The binder covers a mostly helical surface of an iron-containing redox enzyme from Pseudomonadota, where nonpolar and charged side chains lie along the helices and their adjoining loops. The binder itself is a 91-residue miniprotein of helices and strands. All structures and changes in binding described here are computed from predicted interfaces, not measured.

Target sequence: MTEFRTELKAVCDAEWAKIKAGRFFQMMKRPELQRELYIKSIVQVYHYTKNNAINQAVACWNQDHKKVGLLRFAMKHALEELGHENMAYNDLIAIGVDPAEFEKPMLPATEAFYGYLDYVSVCRGIIPRLGYSFWAEDSYEHLEPMMDICKNSLKLTDKQMTFFVAHAIIDAKHSEEVNAAIDRWVVTDEEKEAVKQVARTTVYLMGKILESVADEF

Starting binder sequence: QEKEILSQEEALDRLDEALGEDSDDDYTANVDVRYYIDSDGNEVLEFLFKITKIKDPSDIVYKMIRITITKDGSIVEPNLPPDPELLKMLR

Predicted complex (target, then binder):
């Protein structure tokens, strides 16, 4: 791992440590809350992931000169993410969730996360957005223990958790590709600071989504 | 026009082929992105490229890649040849 990627991981891990100490993770330890916490958090995941492919593609938009290799990276990842929110939708339907749950407005924290990613994509571009991709492709190390608790407590099959199963398989390749893009394309101190800023802000906002779900209890 | 159903892997391979293996030292690219829901309810993502050779800026290649995802998740028509007249509408 390069010196910069080590720094970037430390920024992300510091924010994740705050999330793991928060109310959402403490409440997930209570079996009587696990089903509803799982459902409500996955509904928020559906809301923001339906825009992930689009904001990744929009980051390619011709607002400045871009290199072909960086464009290839972003376009391939946009294609791979297109329609992934349907896995979250189908997972919840498969455990008996009423489709009307997805028609409720997203929580304000989810809306803020959604809007921040649009801002980064439209106004900052592919390089700063790598800060989100860095931890998002690796985030399952932080979330997997809680997902395993839910899987066991709710007796979920892999076919009822397709969103996480698909991402566990895909994430190793995507993580390598994101790391290679960071190593090649994040060069200047300004670029490095922008990537760290976006990483910190996006993990922070992910934490606000989870705390907002916990606040509904 | 004949429509082709592709796996995700096949669609990604077509995207790689359309972009080529040109190095960042040889070419630059400008891209316009379009996203919309078509009349059948399919998600459509279009990438419109203007690829310029750095050492010869008059050497310009236009490409378009269209990815259509049906409601059931099938990928169709992911790589259409660019129409030069359509590409002139970029910018």
């Amino acid at each position: 791992m390069t010196e910069f990627r080590t720094e970037l991981k430390a920024v992300c891990d510091a924010e994740w440590a705050k999330i793991k100490a928060g109310r959402f993770f403490q409440m997930m330890k209570r079996p009587e809350l696990q089903r509803e916490l799982y459902i409500k958090s996955i509904v928020q995941v559906y809301h923001y992931t339906k825009n992930n492919a689009i904001n990744q593609a929009v980051a390619c938009w011709n607002q400045d000169h871009k290199k072909v290799g960086l464009l290839r990276f972003a376009m391939k990842h946009a294609l791979e993410e297109l329609g992934h929110e349907n896995m979250a939708y189908n997972d919840l339907i498969a455990i008996g969730v009423d489709p009307a749950e997805f028609e409720k407005p997203m929580l304000p924290a989810t809306e803020a996360f959604y809007g921040y990613l649009d801002y980064v994509s439209v106004c900052r571009g592919i390089i700063p957005r790598l800060g989100y991709s860095f931890w998002a492709e690796d985030s399952y190390e932080h979330l997997e223990p809680m997902m395993d608790i839910c899987k066991n407590s709710l007796k979920l099959t892999d076919k009822q958790m397709t969103f996480f199963v698909a991402h566990a398989i895909i994430d190793a390749k995507h993580s390598e590709e994101v790391n290679a893009a960071i190593d090649r394309w994040v060069v200047t101190d300004e670029e490095k600071e922008a990537v760290k800023q976006v990483a910190r802000t996006t993990v922070y906002l992910m934490g606000k989504i989870l705390e907002s779900v916990a606040d509904e209890f | 026009q004949e429509k082709e159903i592709l796996s995700q892997e096949e669609a990604l391979d077509r995207l790689d082929e359309a972009l080529g293996e040109d190095s960042d030292d040889d070419y630059t690219a400008n891209v316009d992105v379009r996203y919309y829901i078509d009349s059948d309810g399919n998600e459509v993502l279009e990438f419109l490229f203007k690829i310029t050779k750095i050492k010869d800026p008059s050497d310009i290649v236009y490409k378009m890649i269209r990815i259509t995802i049906t409601k059931d998740g099938s990928i169709v028509e992911p790589n259409l040849p660019p129409d030069p007249e359509l590409l002139k509408m970029l910018r």

Each design is made from the best one so far, the incumbent, and compared with it. Initially this is the starting binder, which the model cannot place on the target with confidence.

Design 1 makes the substitution F47I in the binder's second strand and is disfavored by the calculation. An aromatic ring gives way to a smaller, branched side chain. Neither version has a reliable placement, so contacts cannot explain the difference.

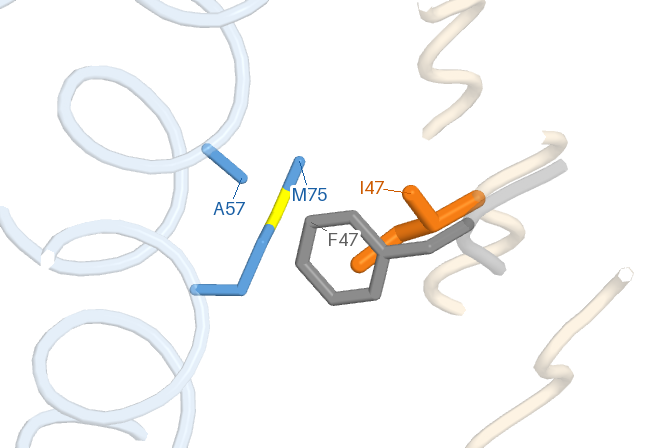
F47I near target Ala57 and Met75, with the old side chain in gray, the new one in orange and target residues in blue. Throughout, dashed lines are the polar contacts of just the one model drawn; only those that persist from model to model count as bonds in the text.

Design 2 tries F47Y at the same position, and predicted affinity decreases. Tyrosine keeps the ring and adds a hydroxyl, but the binding geometry remains uncertain and the cause is unresolved. The binder keeps Phe47.

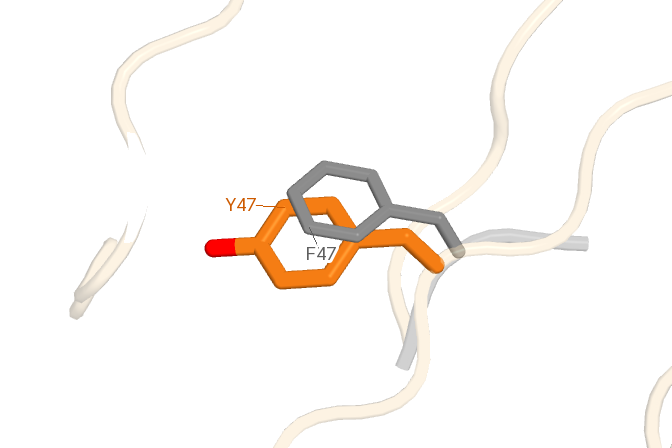
F47Y, with the old binder laid onto the new pose and no target residue close enough to be drawn.

With D24A, in a binder loop, design 3 is less likely to bind, by the model. Alanine removes a negative charge and a side chain that can accept hydrogen bonds. Without a trustworthy complex, the loss cannot be tied to any target partner.

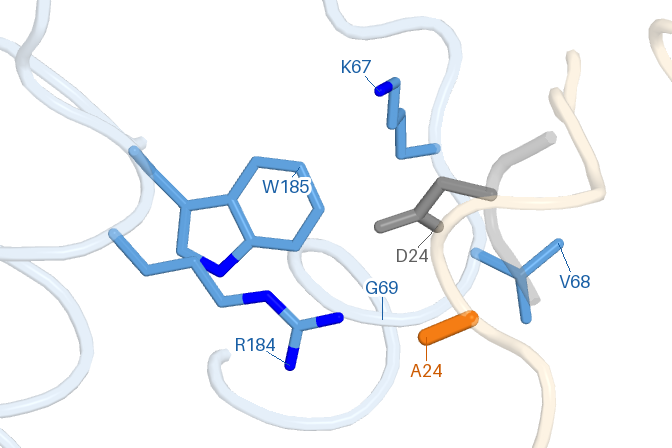
D24A with target Lys67, Val68, Gly69, Arg184 and Trp185.

Design 4 carries F49I, in the second strand, and the modelled interface improves. The binder now adopts a well-defined position, with its Ile49 resting against target Met75. Isoleucine suits a strand and may fit beside the methionine more easily than the bulkier ring. This design becomes the incumbent.

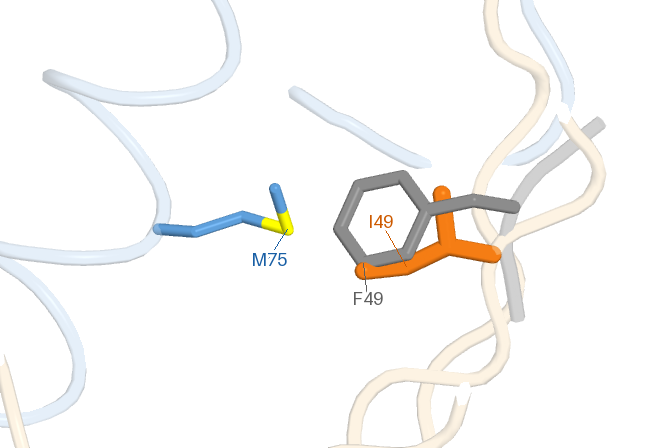
F49I beside target Met75.

Design 5 introduces L45E on the same strand, and predicted affinity decreases sharply. In the incumbent, binder Leu45 nestles among target Ala57, Ala78, Leu79 and Leu82. With glutamate the model no longer settles on a complex, probably because burying a charge in this nonpolar patch is costly.

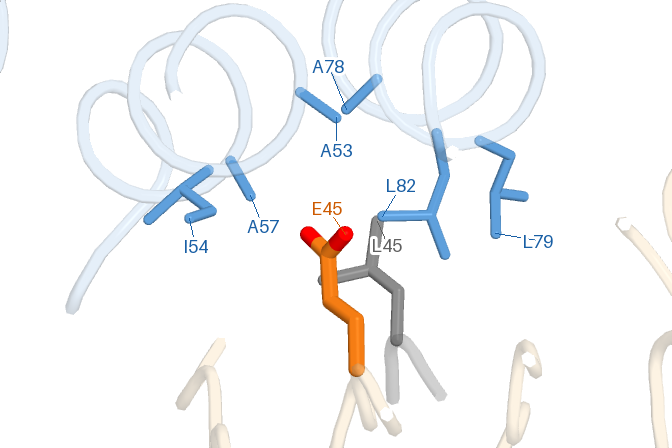
L45E with target Ala53, Ile54, Ala57, Ala78, Leu79 and Leu82.

L45F, in design 6, is strongly disfavored by the calculation. Leucine's defined packing again gives way to an uncertain placement. Since phenylalanine is also hydrophobic, the patch appears to select for size and shape as well.

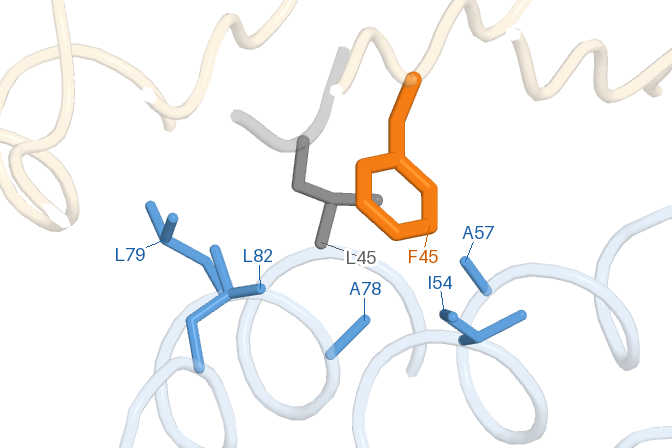
L45F with target Ile54, Ala57, Ala78, Leu79 and Leu82.

Design 7 revisits F47Y, now with binder Ile49 present, and predicted affinity is essentially unchanged. Binder Phe47 touches target Ala57, Met75 and Leu79; tyrosine retains Ala57 and Met75 but loses Leu79. Elsewhere, binder Asp16 gains packing and a salt bridge with target Lys76, which may offset that loss. The contrast with design 2 suggests that a substitution's effect depends on its background. Phe47 stays.

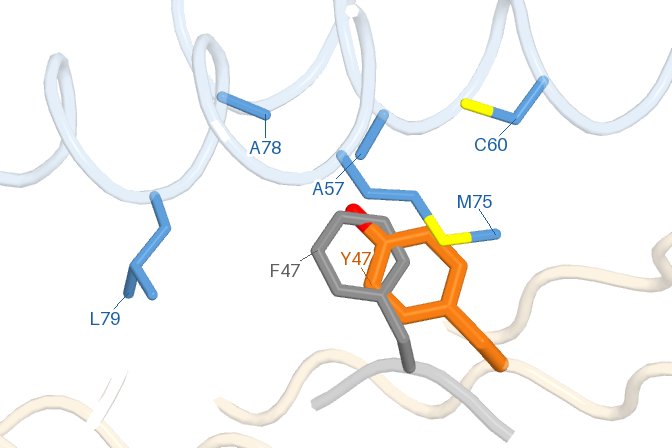
F47Y with target Ala57, Cys60, Met75, Ala78 and Leu79.

Design 8 combines L15Q in the first helix with L45N in the second strand, and the modelled interface deteriorates severely. In the incumbent, binder Leu15 lies against target Met75 and Lys76, while Leu45 occupies the nonpolar patch. With polar amides at both positions, the binder cannot be placed reliably. Lost hydrophobic packing is a likely cause, though the share of each substitution is unknown.

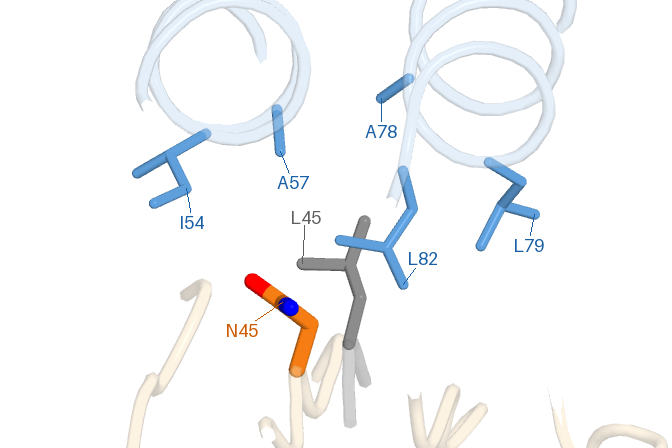
L45N, with the variant laid onto the earlier design's pose, near target Ile54, Ala57, Ala78, Leu79 and Leu82.

In design 9, F47L makes binding less likely, by the model. Leucine keeps the contact with target Met75 but misses Ala57 and Leu79, and binder Tyr35 loses its packing against target Leu82. Given that tyrosine is tolerated in this background, an aromatic ring seems to span the surface better than a smaller aliphatic group.

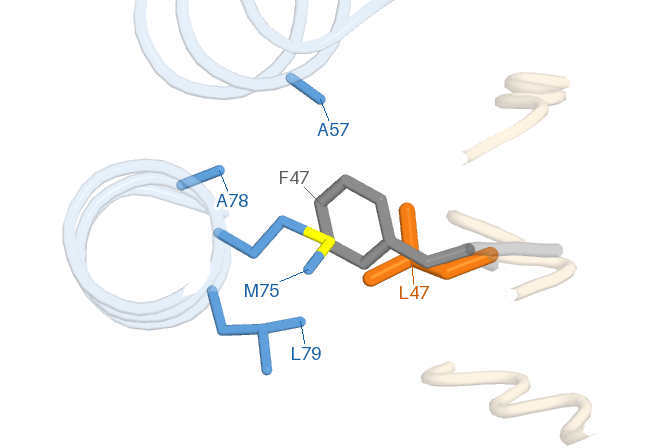
F47L with target Ala57, Met75, Ala78 and Leu79.

Design 10 places D16Q in the first helix, and predicted affinity decreases. Binder Asp16 forms a salt bridge with target Arg72. Neutral glutamine still leans against the arginine, but that contact apparently does not make up for the charge pair.

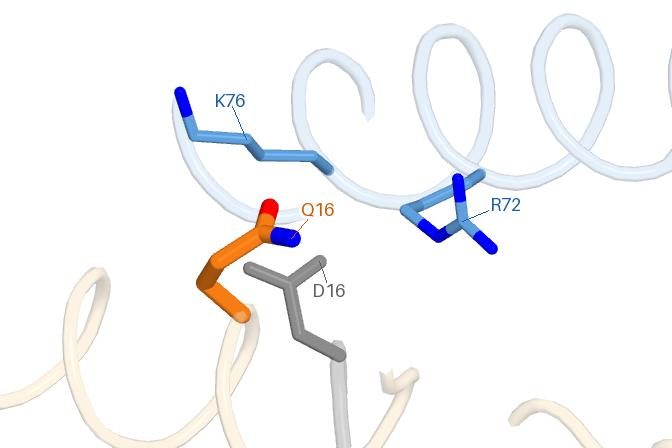
D16Q near target Arg72 and Lys76.

The substitution in design 11, D16V, is disfavored by the calculation. Valine likewise trades the salt bridge for simple packing against target Arg72. A similar result from polar and nonpolar replacements points to the missing charge as the common cause.

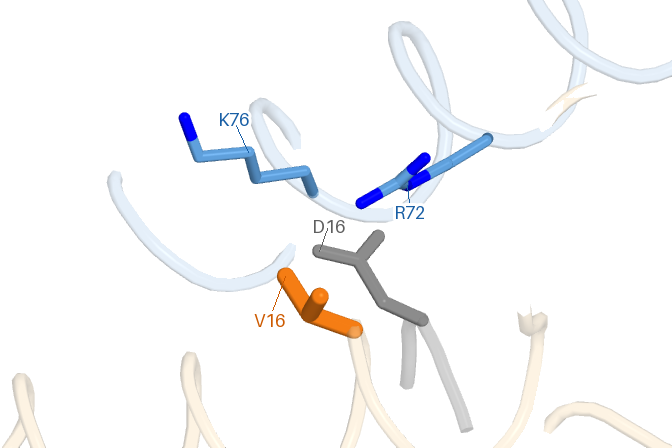
D16V near target Arg72 and Lys76.

Design 12 reverses the charge with D16K, and the modelled interface deteriorates greatly. In place of the salt-bridged complex, the model offers no dependable arrangement. Repulsion from target Arg72 and Lys76 would explain why lysine fares worse than either neutral residue. The binder retains Asp16.

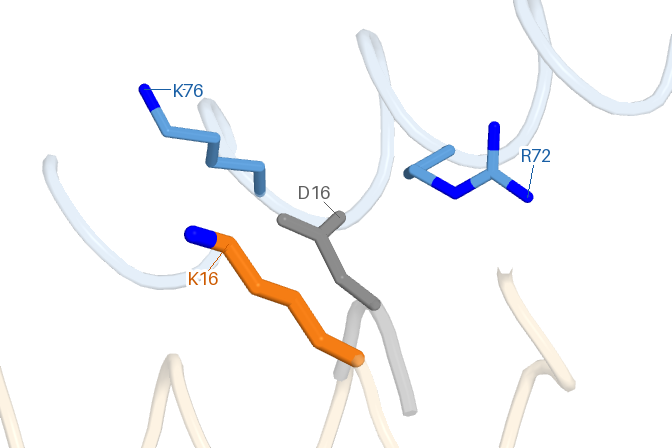
D16K near target Arg72 and Lys76.

Design 13 makes D22E in the loop after the first helix, and predicted affinity increases substantially. Binder Asp22 has no consistent partner, whereas Glu22 forms a salt bridge with target Arg72, presumably because its extra methylene supplies the reach. Binder Asp16 switches its own salt bridge from target Arg72 to Lys76, so each of these basic residues has an acidic partner. That seems to outweigh the loss of packing between binder Tyr35 and target Leu82. The new incumbent carries F49I and D22E.

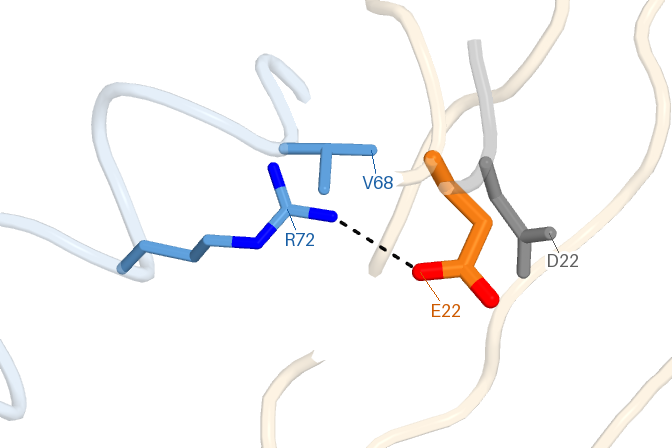
D22E with target Val68 and Arg72.

I69L, in the third strand of design 14, is favored by the calculation. Both isomers contact target Leu82, and a backbone hydrogen bond between binder Val31 and target Asn62 disappears. Leucine may fit more comfortably, but the contacts do not explain the gain. The substitution is carried forward.

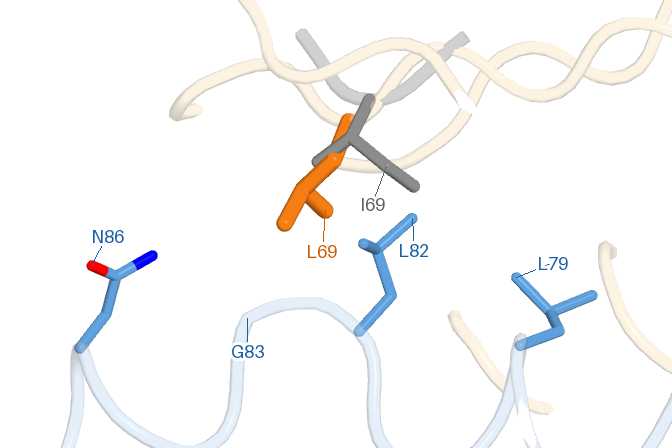
I69L with target Leu79, Leu82, Gly83 and Asn86.

Design 15 has L12M in the first helix, and the modelled interface holds about level. Methionine lies against target Lys76, Leu79 and Glu80 just as leucine does, suggesting that either nonpolar chain can serve here. The incumbent keeps Leu12.

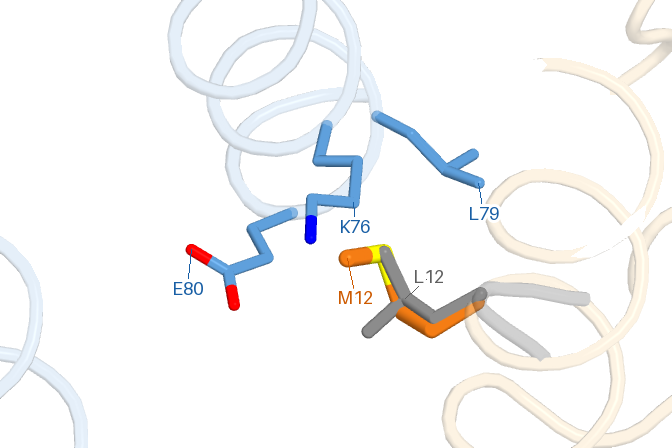
L12M with target Lys76, Leu79 and Glu80.

Design 16 pairs D32A in the first strand with S74F in the fourth and is more likely to bind, by the model. Binder position 32 only grazes target Trp61, before and after. Binder Ser74 makes no persistent contact, while Phe74 covers target Leu79 and Leu82. Binder Ala11 also gains contact with target Leu79, and binder Met89 forms a backbone hydrogen bond to target Trp61. Added nonpolar burial is a plausible explanation, but neither substitution is tested alone, so the credit cannot be divided. Both are kept.

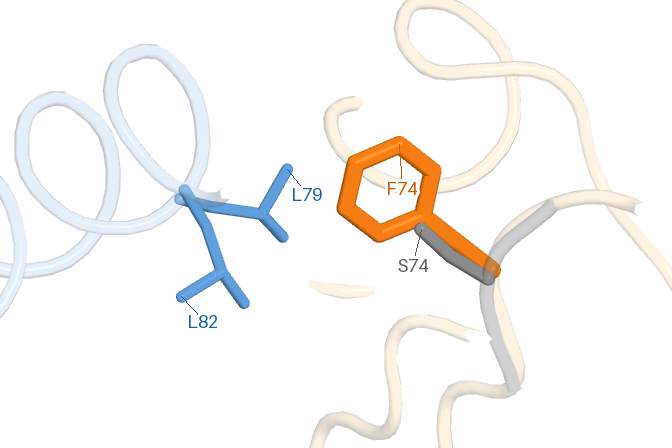
S74F with target Leu79 and Leu82.

Design 16 is the best of the series, carrying D22E, D32A, F49I, I69L and S74F. The calculation strongly favors it over the start and predicts its interface with confidence.

Final binder sequence: QEKEILSQEEALDRLDEALGEESDDDYTANVAVRYYIDSDGNEVLEFLIKITKIKDPSDIVYKMIRITLTKDGFIVEPNLPPDPELLKMLR

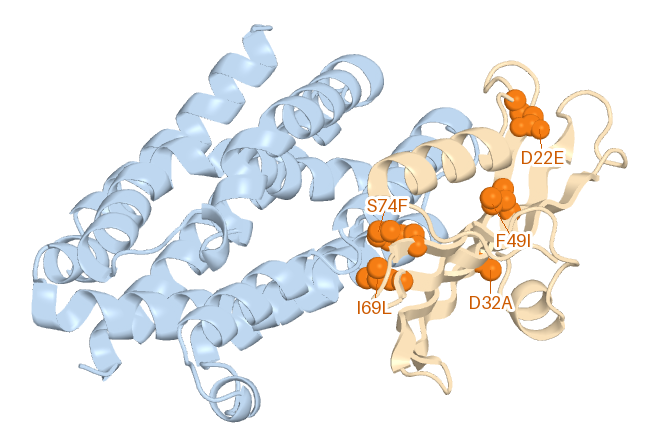
The whole final complex, with the target in pale blue, the binder in pale orange and side chains that differ from the start as orange spheres.

Against this target, the predictions favor a nonpolar sheet face fitted to Ala57, Met75, Ala78, Leu79 and Leu82. On the binder, that means leucine at 45, an aromatic ring at 47, isoleucine rather than phenylalanine at 49, and leucine at 69. Phe74 extends this face, although it is supported only together with Ala32. The binder's first helix adds packing against target Lys76 and Leu79 through Leu15 and through position 12, where leucine and methionine do about equally well.

Beside this core, the model prefers acids that reach the target's basic residues: binder Glu22 for target Arg72, and binder Asp16 for target Lys76. Binder Asp24 also appears worth keeping, as it hydrogen-bonds to the backbone of target Val68 and Gly69 in the final model. The predictions argue against a charge or a bulky ring at binder position 45, polar residues at 15 and 45 together, a smaller aliphatic side chain at 47, and a neutral or, especially, a positive residue at 16.